Side-chain substitutions in a minibinder against a TipAS domain

A binding site lined with aromatic and aliphatic side chains, with charged groups scattered among them, poses a problem of both shape and polarity. A binder has to cover the oily surface without crowding it, and give nearby charges either a partner or access to water. The site here belongs to a TipAS antibiotic-recognition domain-containing protein from Gluconobacter, and the sequence may represent just one domain of it.

Target sequence: MTPTSMKDVLNQYFTSDEQQRWQSMANSHFPLENRTEYAEQWETLIGQCEDALRRNVSPASDEAAALLANWKILQKPLQDATGPELWGKANRMYLERGNWETSERKLPFSPDVQAFIIAAARHQAVTP

Starting binder, 63 residues: EEEEEEEFFLLFFILAIAYYQMLLENGASPEEATLAATYYFVMFLIYLNRRERRKRKKKKKKK

Computed backbone of the complex, before any changes:
């Protein structure tokens, strides 16, 4: 199976009607006019987290707490969208992504940034 | 071209929600699953934004 476009991938897992439901949800939480600025805000925040990691900033520090606070503000639209309606099909599409991801360069995924922000959140959860 | 970008966004949005659900099923707390799924989604958002910037540069070069 060799999907040639993202539309082909979507059609493999979802009917046209289901795709419209997903698109409506996505547009409700991420209005088209805001997406470029939103991506730029995230690029800035991720860069700040990467810089903190290079400086060996502790997840327990005030700097990490400020980064986490900004992360929580920016994650809000996705957090609000995490009520699954078609998640069974979405889960299968994710698990099978090795079958339809072709030629695409994988973006660097840094487990260190992920671990840093989770550690900061765990610190906040135990600090009275 | 704009339709392709919307299809990428939709695909990545769905993937992020699926990843969130997988993390919950594997025992992550809702807070931790949200943080991790958000980072996963954000990597795709940055990819799309960089891809769009490259397309605008190509259009300017042709003019």
């Amino acid at each position: 199976m060799t999907p040639t476009s993202m539309k082909d991938v979507l059609n493999q897992y979802f009917t046209s009607d289901e795709q419209q439901r997903w698109q409506s949800m996505a547009n409700s939480h991420f209005p088209l006019e805001n997406r470029t600025e939103y991506a730029e805000q995230w690029e800035t925040l991720i860069g700040q987290c990467e810089d903190a990691l290079r400086r060996n900033v502790s997840p327990a520090s005030d700097e990490a707490a400020a980064l986490l606070a900004n992360w929580k503000i920016l994650q809000k639209p996705l957090q609000d969208a995490t009520g699954p309606e078609l998640w069974g099909k979405a889960n299968r599409m994710y698990l099978e992504r090795g079958n339809w991801e072709t030629s695409e360069r994988k973006l660097p995924f840094s487990p260190d940034v992920q671990a840093f922000i989770i550690a900061a959140a765990r610190h906040q959860a135990v600090t009275p | 071209e704009e339709e392709e970008e919307e299809e990428f966004f939709l695909l990545f949005f769905i993937l992020a929600i699926a990843y969130y659900q997988m993390l919950l099923e594997n025992g992550a707390s809702p807070e931790e699953a949200t943080l991790a799924a958000t980072y996963y989604f954000v990597m795709f958002l940055i990819y799309l934004n960089r891809r769009e910037r490259r397309k605008r540069k190509k259009k300017k070069k042709k003019k």

The binder meets the target with two helices. The first lies against target residues including Trp22, Met93 and Tyr94, and the second against Trp42, Trp71 and the loop around Leu107. Nothing here is measured: the structures are predictions, and each change is judged by how a model rates the interface. Every mutant is made from the baseline, the best design so far, and compared with it.

The first mutant changes binder glutamate 6 to glutamine and phenylalanine 44 to methionine. Glu6 rests on target Leu32, while Phe44 only grazes target Leu107. The modelled interface improves, and this mutant becomes the baseline. Gln6 keeps the Leu32 contact, Met44 has no consistent partner, and binder Ile17 and Met43 pick up target Thr82 and Ile46, respectively. A neutral amide may suit a leucine neighbor better than a charge does, but the two substitutions cannot be credited separately.

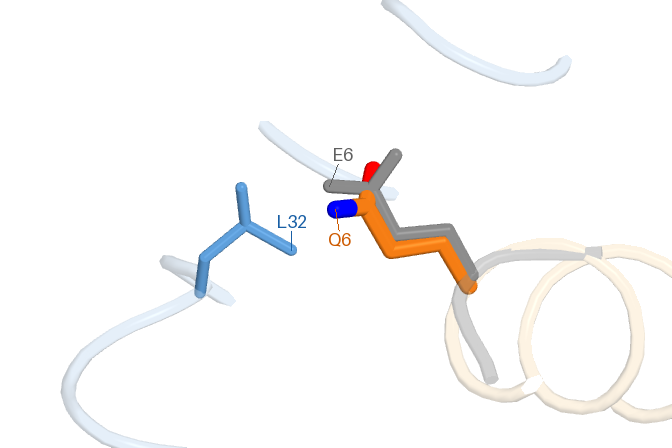
Glutamate 6 to glutamine beside target Leu32, with the old side chain in gray, the new one in orange and target residues in blue. Each close-up shows one of several predicted models, with close polar atoms joined by dashes; only those that persist from model to model count as bonds in the text.

Next, binder tyrosine 39 goes to asparagine. The tyrosine contacts target Ile46, Trp71, Val113 and Gln114 and hydrogen-bonds to the backbone of Ser110. The substitution is predicted to be tolerated, with no real gain, so the baseline stays. Asn39 gives up Ile46 and Val113 but keeps the backbone bond and adds a hydrogen bond to Gln114, which may make up for the lost packing.

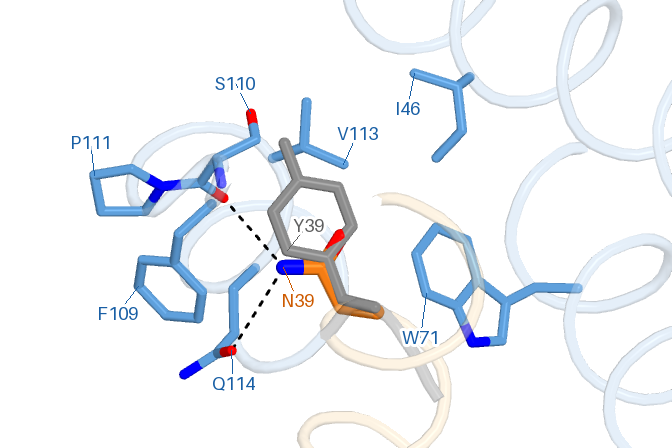
Tyrosine 39 to asparagine, with target Ile46, Trp71, Ser110, Val113 and Gln114.

Binder tyrosine 20 to valine is paired with asparagine 49 to aspartate. Tyr20 lies on target Thr82, and Asn49 on target Ala39. This mutant scores far below the baseline. Val20 hardly reaches Thr82, and Asp49, still on Ala39, brings a negative charge close to target Glu40 and Glu43. Lost packing and charge repulsion are both plausible causes.

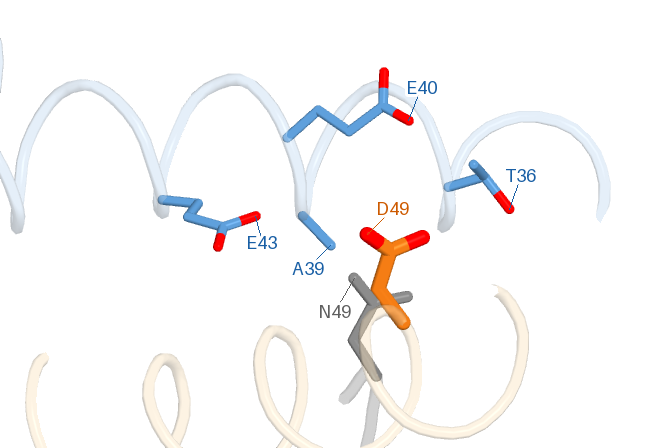
Asparagine 49 to aspartate, with target Thr36, Ala39, Glu40 and Glu43.

Another mutant takes binder phenylalanine 13 to glutamate and methionine 43 to leucine. Phe13 sits among target Trp22, Met25, Ala26, Phe30, Leu78 and Ala81, and Met43 touches target Ile46, Leu107 and Phe109. The pair is computed to be unfavorable. Glu13 only brushes Trp22 and Ala26, and Leu43 loses Ile46. A carboxylate is a poor replacement for a ring in a nonpolar pocket, which makes it the likelier cause, though it is not tested alone.

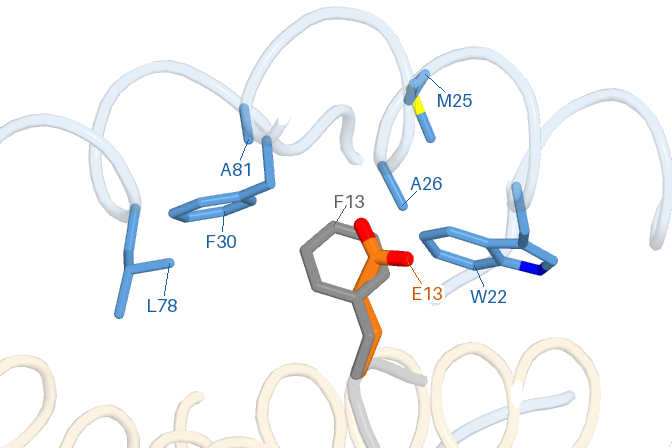
Phenylalanine 13 to glutamate, with target Trp22, Met25, Ala26, Phe30, Leu78 and Ala81.

Binder glutamine 6, which leans on target Leu32, is changed to tyrosine. The result is inferior by the score. Tyr6 leaves Leu32 and makes only a glancing contact with target Gln23. The ring apparently cannot settle where the more flexible glutamate and glutamine both do.

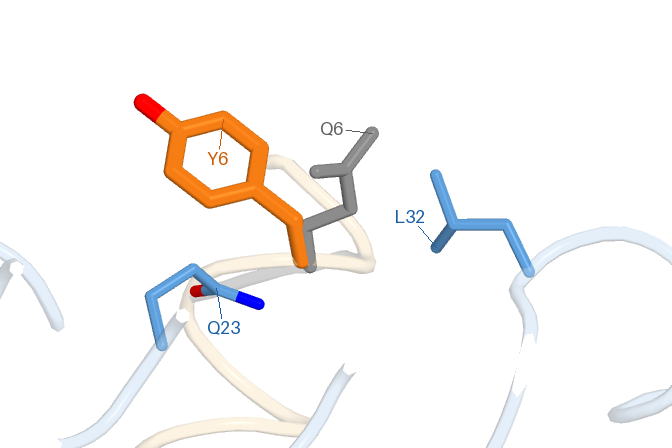
Glutamine 6 to tyrosine, with target Gln23 and Leu32.

Binder alanine 18 to glutamine comes together with tyrosine 20 to glycine. Ala18 is tucked against target Ala90 and Tyr94, and Tyr20 covers target Thr82. The modelled interface deteriorates. Gln18 reaches target Asn91, Met93 and Tyr94 and hydrogen-bonds to the Tyr94 backbone, while Gly20 trades Thr82 for a faint contact with target Trp87. Binder Ile14, Ala16 and Ile17 also lose contacts, so the longer glutamine, the flexible glycine or both may unseat the first helix.

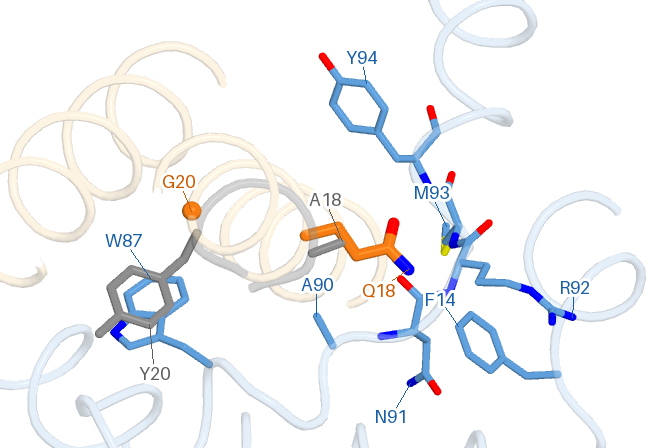
Alanine 18 to glutamine and tyrosine 20 to glycine, with target Trp87, Ala90, Asn91, Met93 and Tyr94.

The following mutant combines binder alanine 18 to isoleucine with tyrosine 39 to glutamine. These replace the methyl group against target Ala90 and Tyr94, and the ring that spans target Ile46, Trp71, Val113 and Gln114 and bonds to Ser110. The combination is predicted to be severely damaging. The model cannot place the binder with confidence, so there are no new contacts to read. Since position 39 accepts asparagine, crowding by a branched residue at 18 is a reasonable suspicion, but Gln39 may contribute.

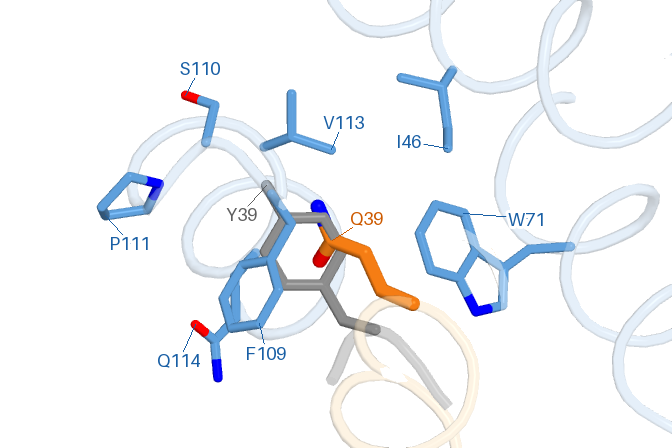
Tyrosine 39 to glutamine, with target Ile46, Trp71, Ser110, Val113 and Gln114.

Binder leucine 11 to tyrosine alters a side chain nestled against target Met6, Met93 and Trp100. The mutant scores level with the baseline and is not kept. Tyr11 holds both methionines and exchanges Trp100 for target Val9 and Leu10. This patch seems roomy enough for a ring, with one set of nonpolar contacts standing in for another.

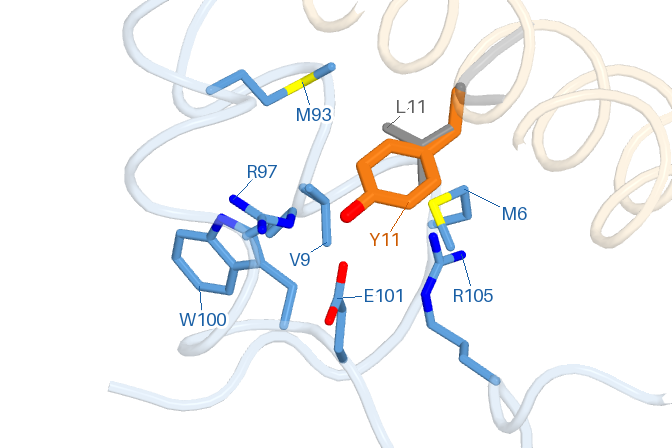
Leucine 11 to tyrosine, with target Met6, Val9, Met93 and Trp100.

Binder isoleucine 14, enclosed by target Phe14, Trp22, Ala90 and Met93, is changed to leucine. The modelled interface deteriorates sharply. Leu14 loses Ala90, and farther along the helix binder Ala16, Ile17 and Tyr20 come away from target Leu78, Ala81 and Thr82. The two isomers differ only in where they branch, so this pocket probably selects for shape, and a mismatch may shift the whole helix.

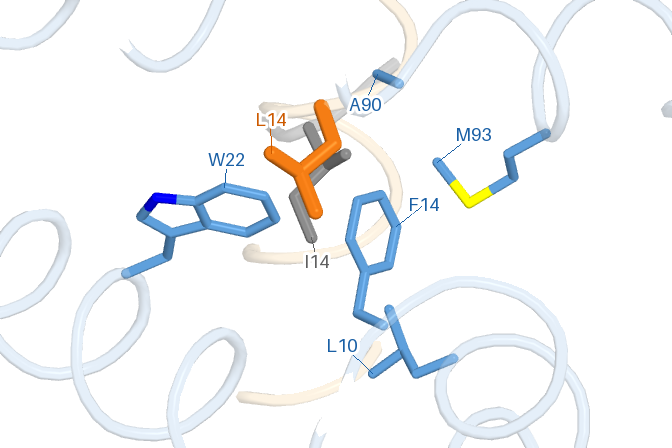
Isoleucine 14 to leucine, with target Leu10, Phe14, Trp22, Ala90 and Met93.

On the second helix, binder leucine 35 goes to alanine. The leucine fits against target Trp71 and Ile118. This substitution is computed to be strongly unfavorable. Ala35 only skims target Trp71, Gln75 and Ile117, and the salt bridge from binder Glu31 to target Lys72 disappears. New hydrogen bonds from binder Thr38 and Tyr47 apparently do not repay the loss of buried hydrophobic surface.

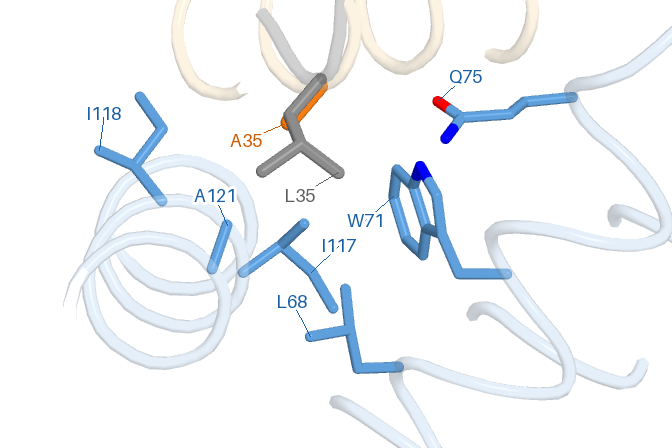
Leucine 35 to alanine, with target Leu68, Trp71, Gln75, Ile117 and Ile118.

Binder leucine 45 to alanine shortens a side chain that lies on target Tyr38. The mutant is far inferior by the score, and no reliable binding arrangement emerges. The leucine may brace this end of the helix against the tyrosine ring, although such a modest contact does not fully explain so large an effect.

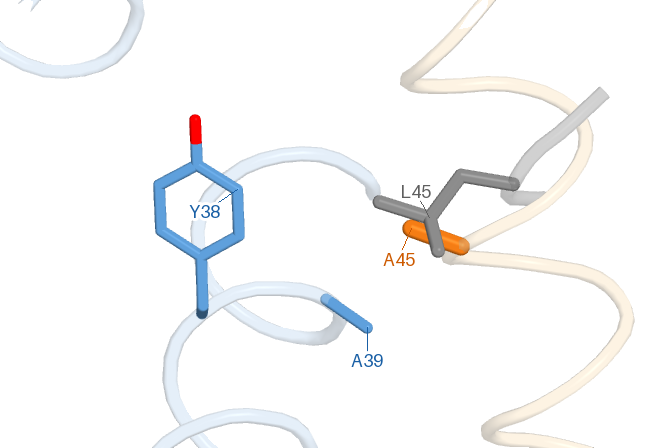
Leucine 45 to alanine, with target Tyr38 and Ala39.

Binder valine 42 to glycine removes a side chain that presses on target Trp42 and Ile46. The substitution is predicted to be strongly advantageous, and this mutant becomes the baseline. Gly42 itself makes little contact, but binder Thr38 now hydrogen-bonds to target Trp71 and meets Leu78, and binder Leu35 gains target Ile117. Binder Ile17 lets go of target Ala81 and Thr82. Glycine usually destabilizes a helix, so the gain suggests that valine acts as a wedge, and that without it the second helix seats better.

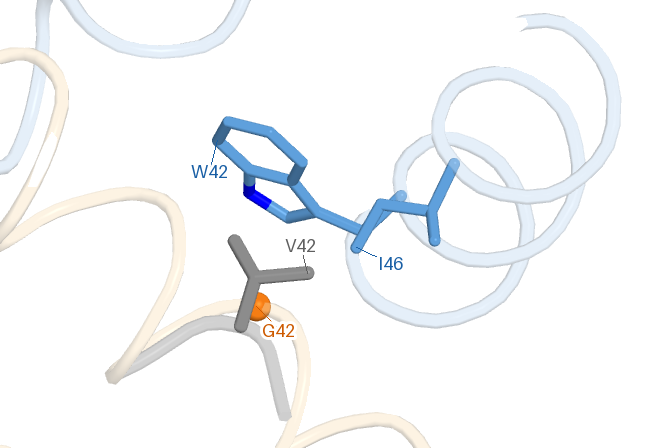
Valine 42 to glycine, with target Trp42 and Ile46.

Binder glutamine 21, which lies against target Trp87, is then changed to alanine. The mutant scores below the new baseline. Ala21 still touches Trp87, and binder Tyr20 and Leu24 now contact it too. The longer glutamine may cover the indole ring better, but the contacts offer no clear explanation.

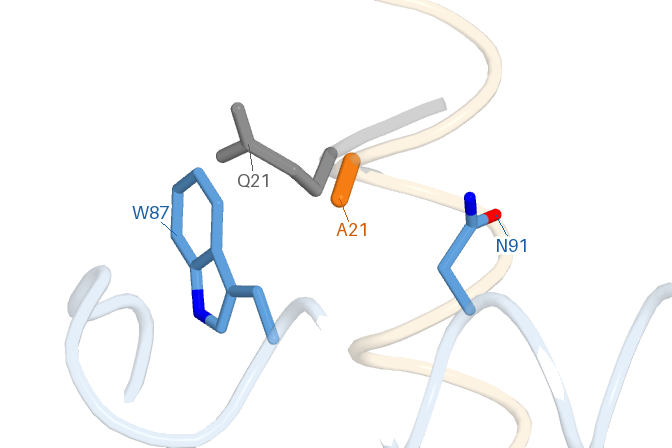
Glutamine 21 to alanine, with target Trp87 and Asn91.

Binder asparagine 49 to aspartate returns on its own, at the position resting on target Ala39. It is computed to be unfavorable. Asp49 keeps that contact, and the rest of the interface is essentially unchanged. Aspartate is nearly the same shape as asparagine, so the likely cost is its charge, close to target Glu40 and Glu43.

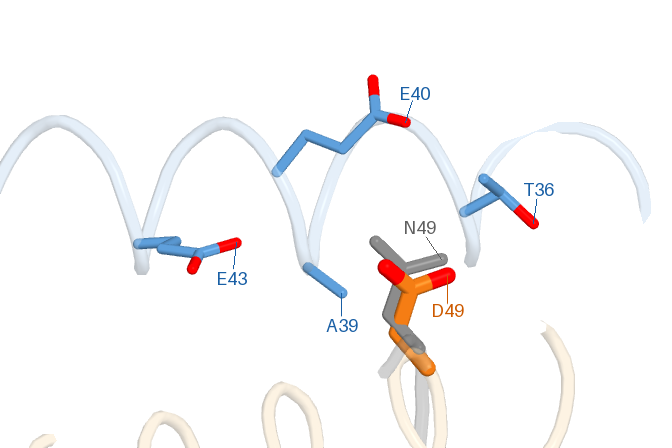
Asparagine 49 to aspartate as a single substitution, with target Ala39, Glu40 and Glu43.

Binder threonine 38 to serine is combined with methionine 43 to lysine. Thr38 contacts target Trp42, Gln75 and Leu78 and hydrogen-bonds to Trp71, while Met43 now touches target Ile46. The pair is predicted to be tolerated, and the baseline stands. Ser38 loses Leu78 but hydrogen-bonds to both Trp71 and Gln75. Lys43 keeps Ile46, presumably through the hydrocarbon part of its side chain, so each new residue seems to preserve much of the old one's role.

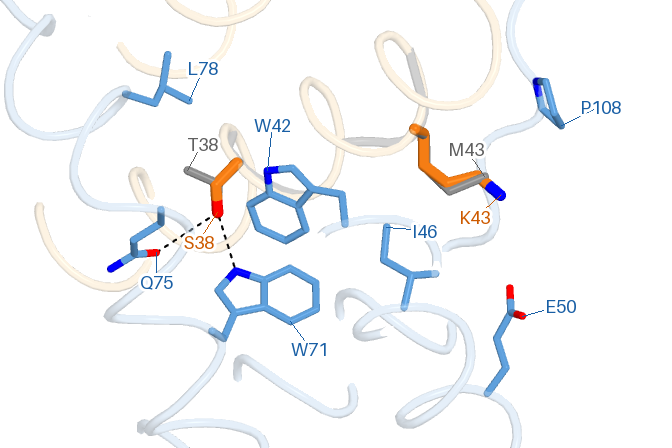
Threonine 38 to serine and methionine 43 to lysine, with target Trp42, Ile46, Trp71, Gln75 and Leu78.

Binder glutamate 7 to alanine trims a side chain that lies along target Lys7. The modelled interface deteriorates. Ala7 touches target Met6 and Lys7, while binder Leu35 loses target Ile117. A general attraction between glutamate and lysine may be what is missing, though the baseline shows no salt bridge between them.

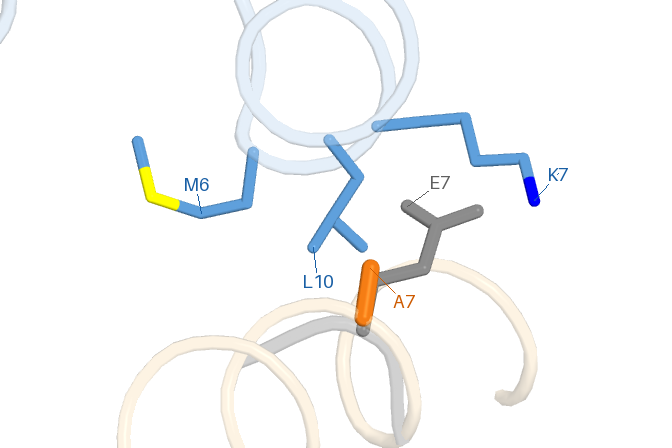
Glutamate 7 to alanine, with target Met6, Lys7 and Leu10.

Binder leucine 10 to methionine accompanies tyrosine 40 to phenylalanine. The leucine contacts target Leu10, Trp22 and Gln23, and the tyrosine contacts target Tyr94 and Phe109. This mutant scores far below the baseline. Met10 keeps the leucine's partners and adds target Gln19, while Phe40 exchanges Tyr94 for target Leu107. Methionine's flexibility or the missing hydroxyl could matter, but the contacts account poorly for the size of the drop, and neither substitution can be singled out.

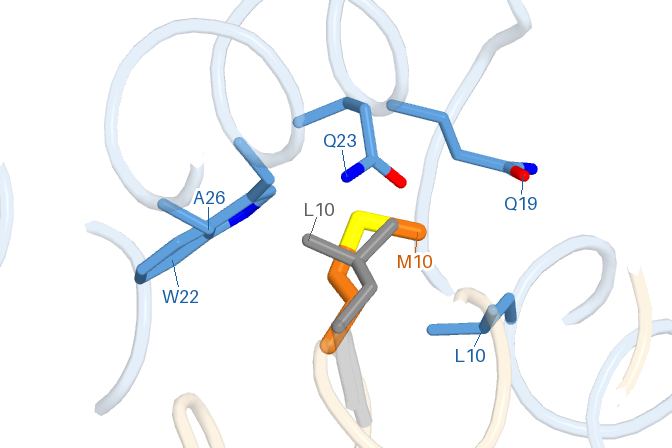
Leucine 10 to methionine, with target Leu10, Gln19, Trp22, Gln23 and Ala26.

Binder threonine 38 to serine is now paired with asparagine 49 to aspartate. The threonine bonds to target Trp71 amid Trp42, Gln75 and Leu78, and the asparagine sits on target Ala39. The combination is computed to be neutral and is not carried forward. Ser38 again adds a hydrogen bond to Gln75, binder Ile17 regains target Ala81 and Thr82, and Asp49 still lies near the two target glutamates. Because Asp49 alone scores below this baseline, serine may be offsetting its cost, although serine is never tested by itself.

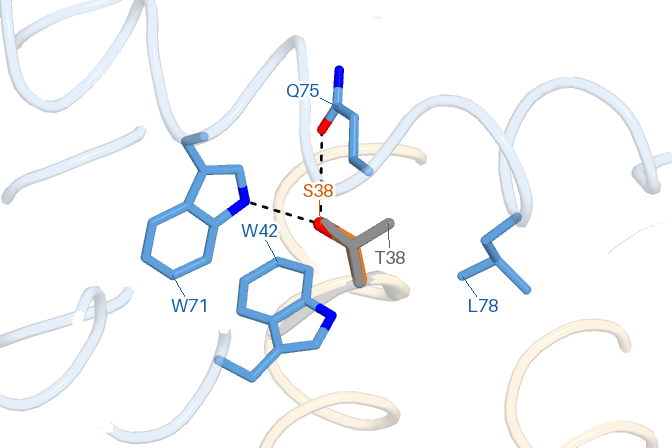
Threonine 38 to serine, with target Trp42, Trp71, Gln75 and Leu78.

Binder methionine 22 to asparagine changes a residue in contact with target Tyr94. The substitution is predicted to be tolerated, leaving the baseline in place. Asn22 also lies on Tyr94, which suggests that this contact does not need a long hydrophobic side chain.

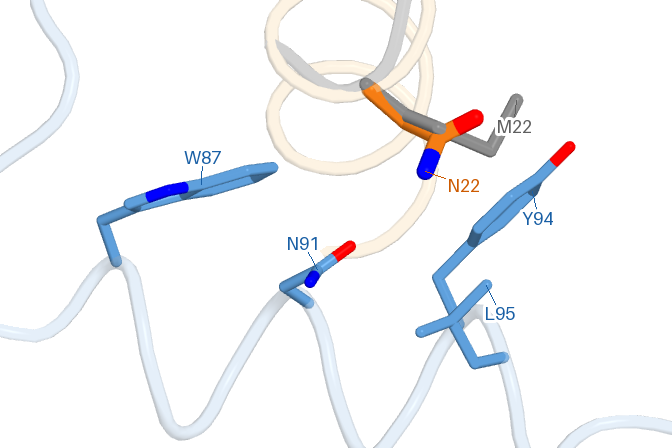
Methionine 22 to asparagine, with target Trp87, Asn91, Tyr94 and Leu95.

The best design overall carries glutamate 6 to glutamine, phenylalanine 44 to methionine and valine 42 to glycine. It scores far above the starting binder, and its interface is predicted with confidence, though whether it really binds is unknown.

Final binder: EEEEEQEFFLLFFILAIAYYQMLLENGASPEEATLAATYYFGMMLIYLNRRERRKRKKKKKKK

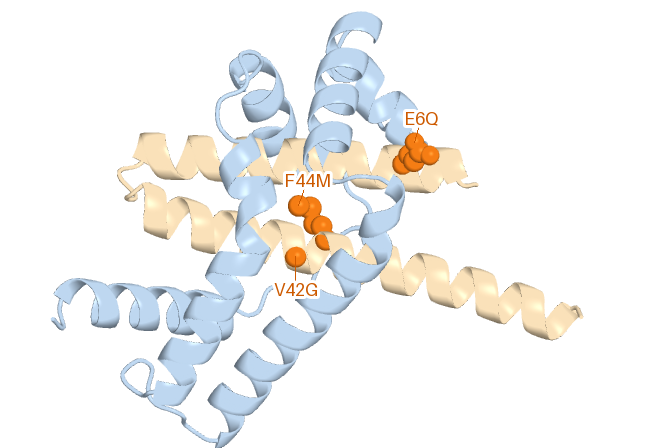
The whole final complex, with the target in pale blue, the binder in pale orange and side chains that differ from the start as orange spheres.

The predictions favor a binder whose nonpolar side chains closely match the target's pockets. On the first helix, that means isoleucine at 14, against target Phe14, Trp22, Ala90 and Met93, and probably phenylalanine at 13 and a small residue at 18. On the second, it means leucine at 35 against target Trp71 and Ile118, leucine at 45 on target Tyr38, and glycine rather than valine at 42, opposite target Trp42 and Ile46. Binder Leu10, Tyr20 and Tyr40 are prudent to keep, though they, like Phe13 and Ala18, are changed only in double mutants.

Among polar groups, the modelled interface favors glutamate at binder position 7 and glutamine at 6 and 21. It accepts a threonine or serine hydroxyl at 38 for target Trp71, and tyrosine or asparagine at 39 for the backbone of target Ser110. The final model also holds untested salt bridges from binder Glu32 to target Arg122 and from binder Arg50 and Arg53 to target Glu43. Binder positions 11, 22 and probably 43 allow some variety. The predictions argue against tyrosine at 6, leucine at 14, alanine at 35 or 45, and a negative charge at 49 beside the target's Glu40 and Glu43.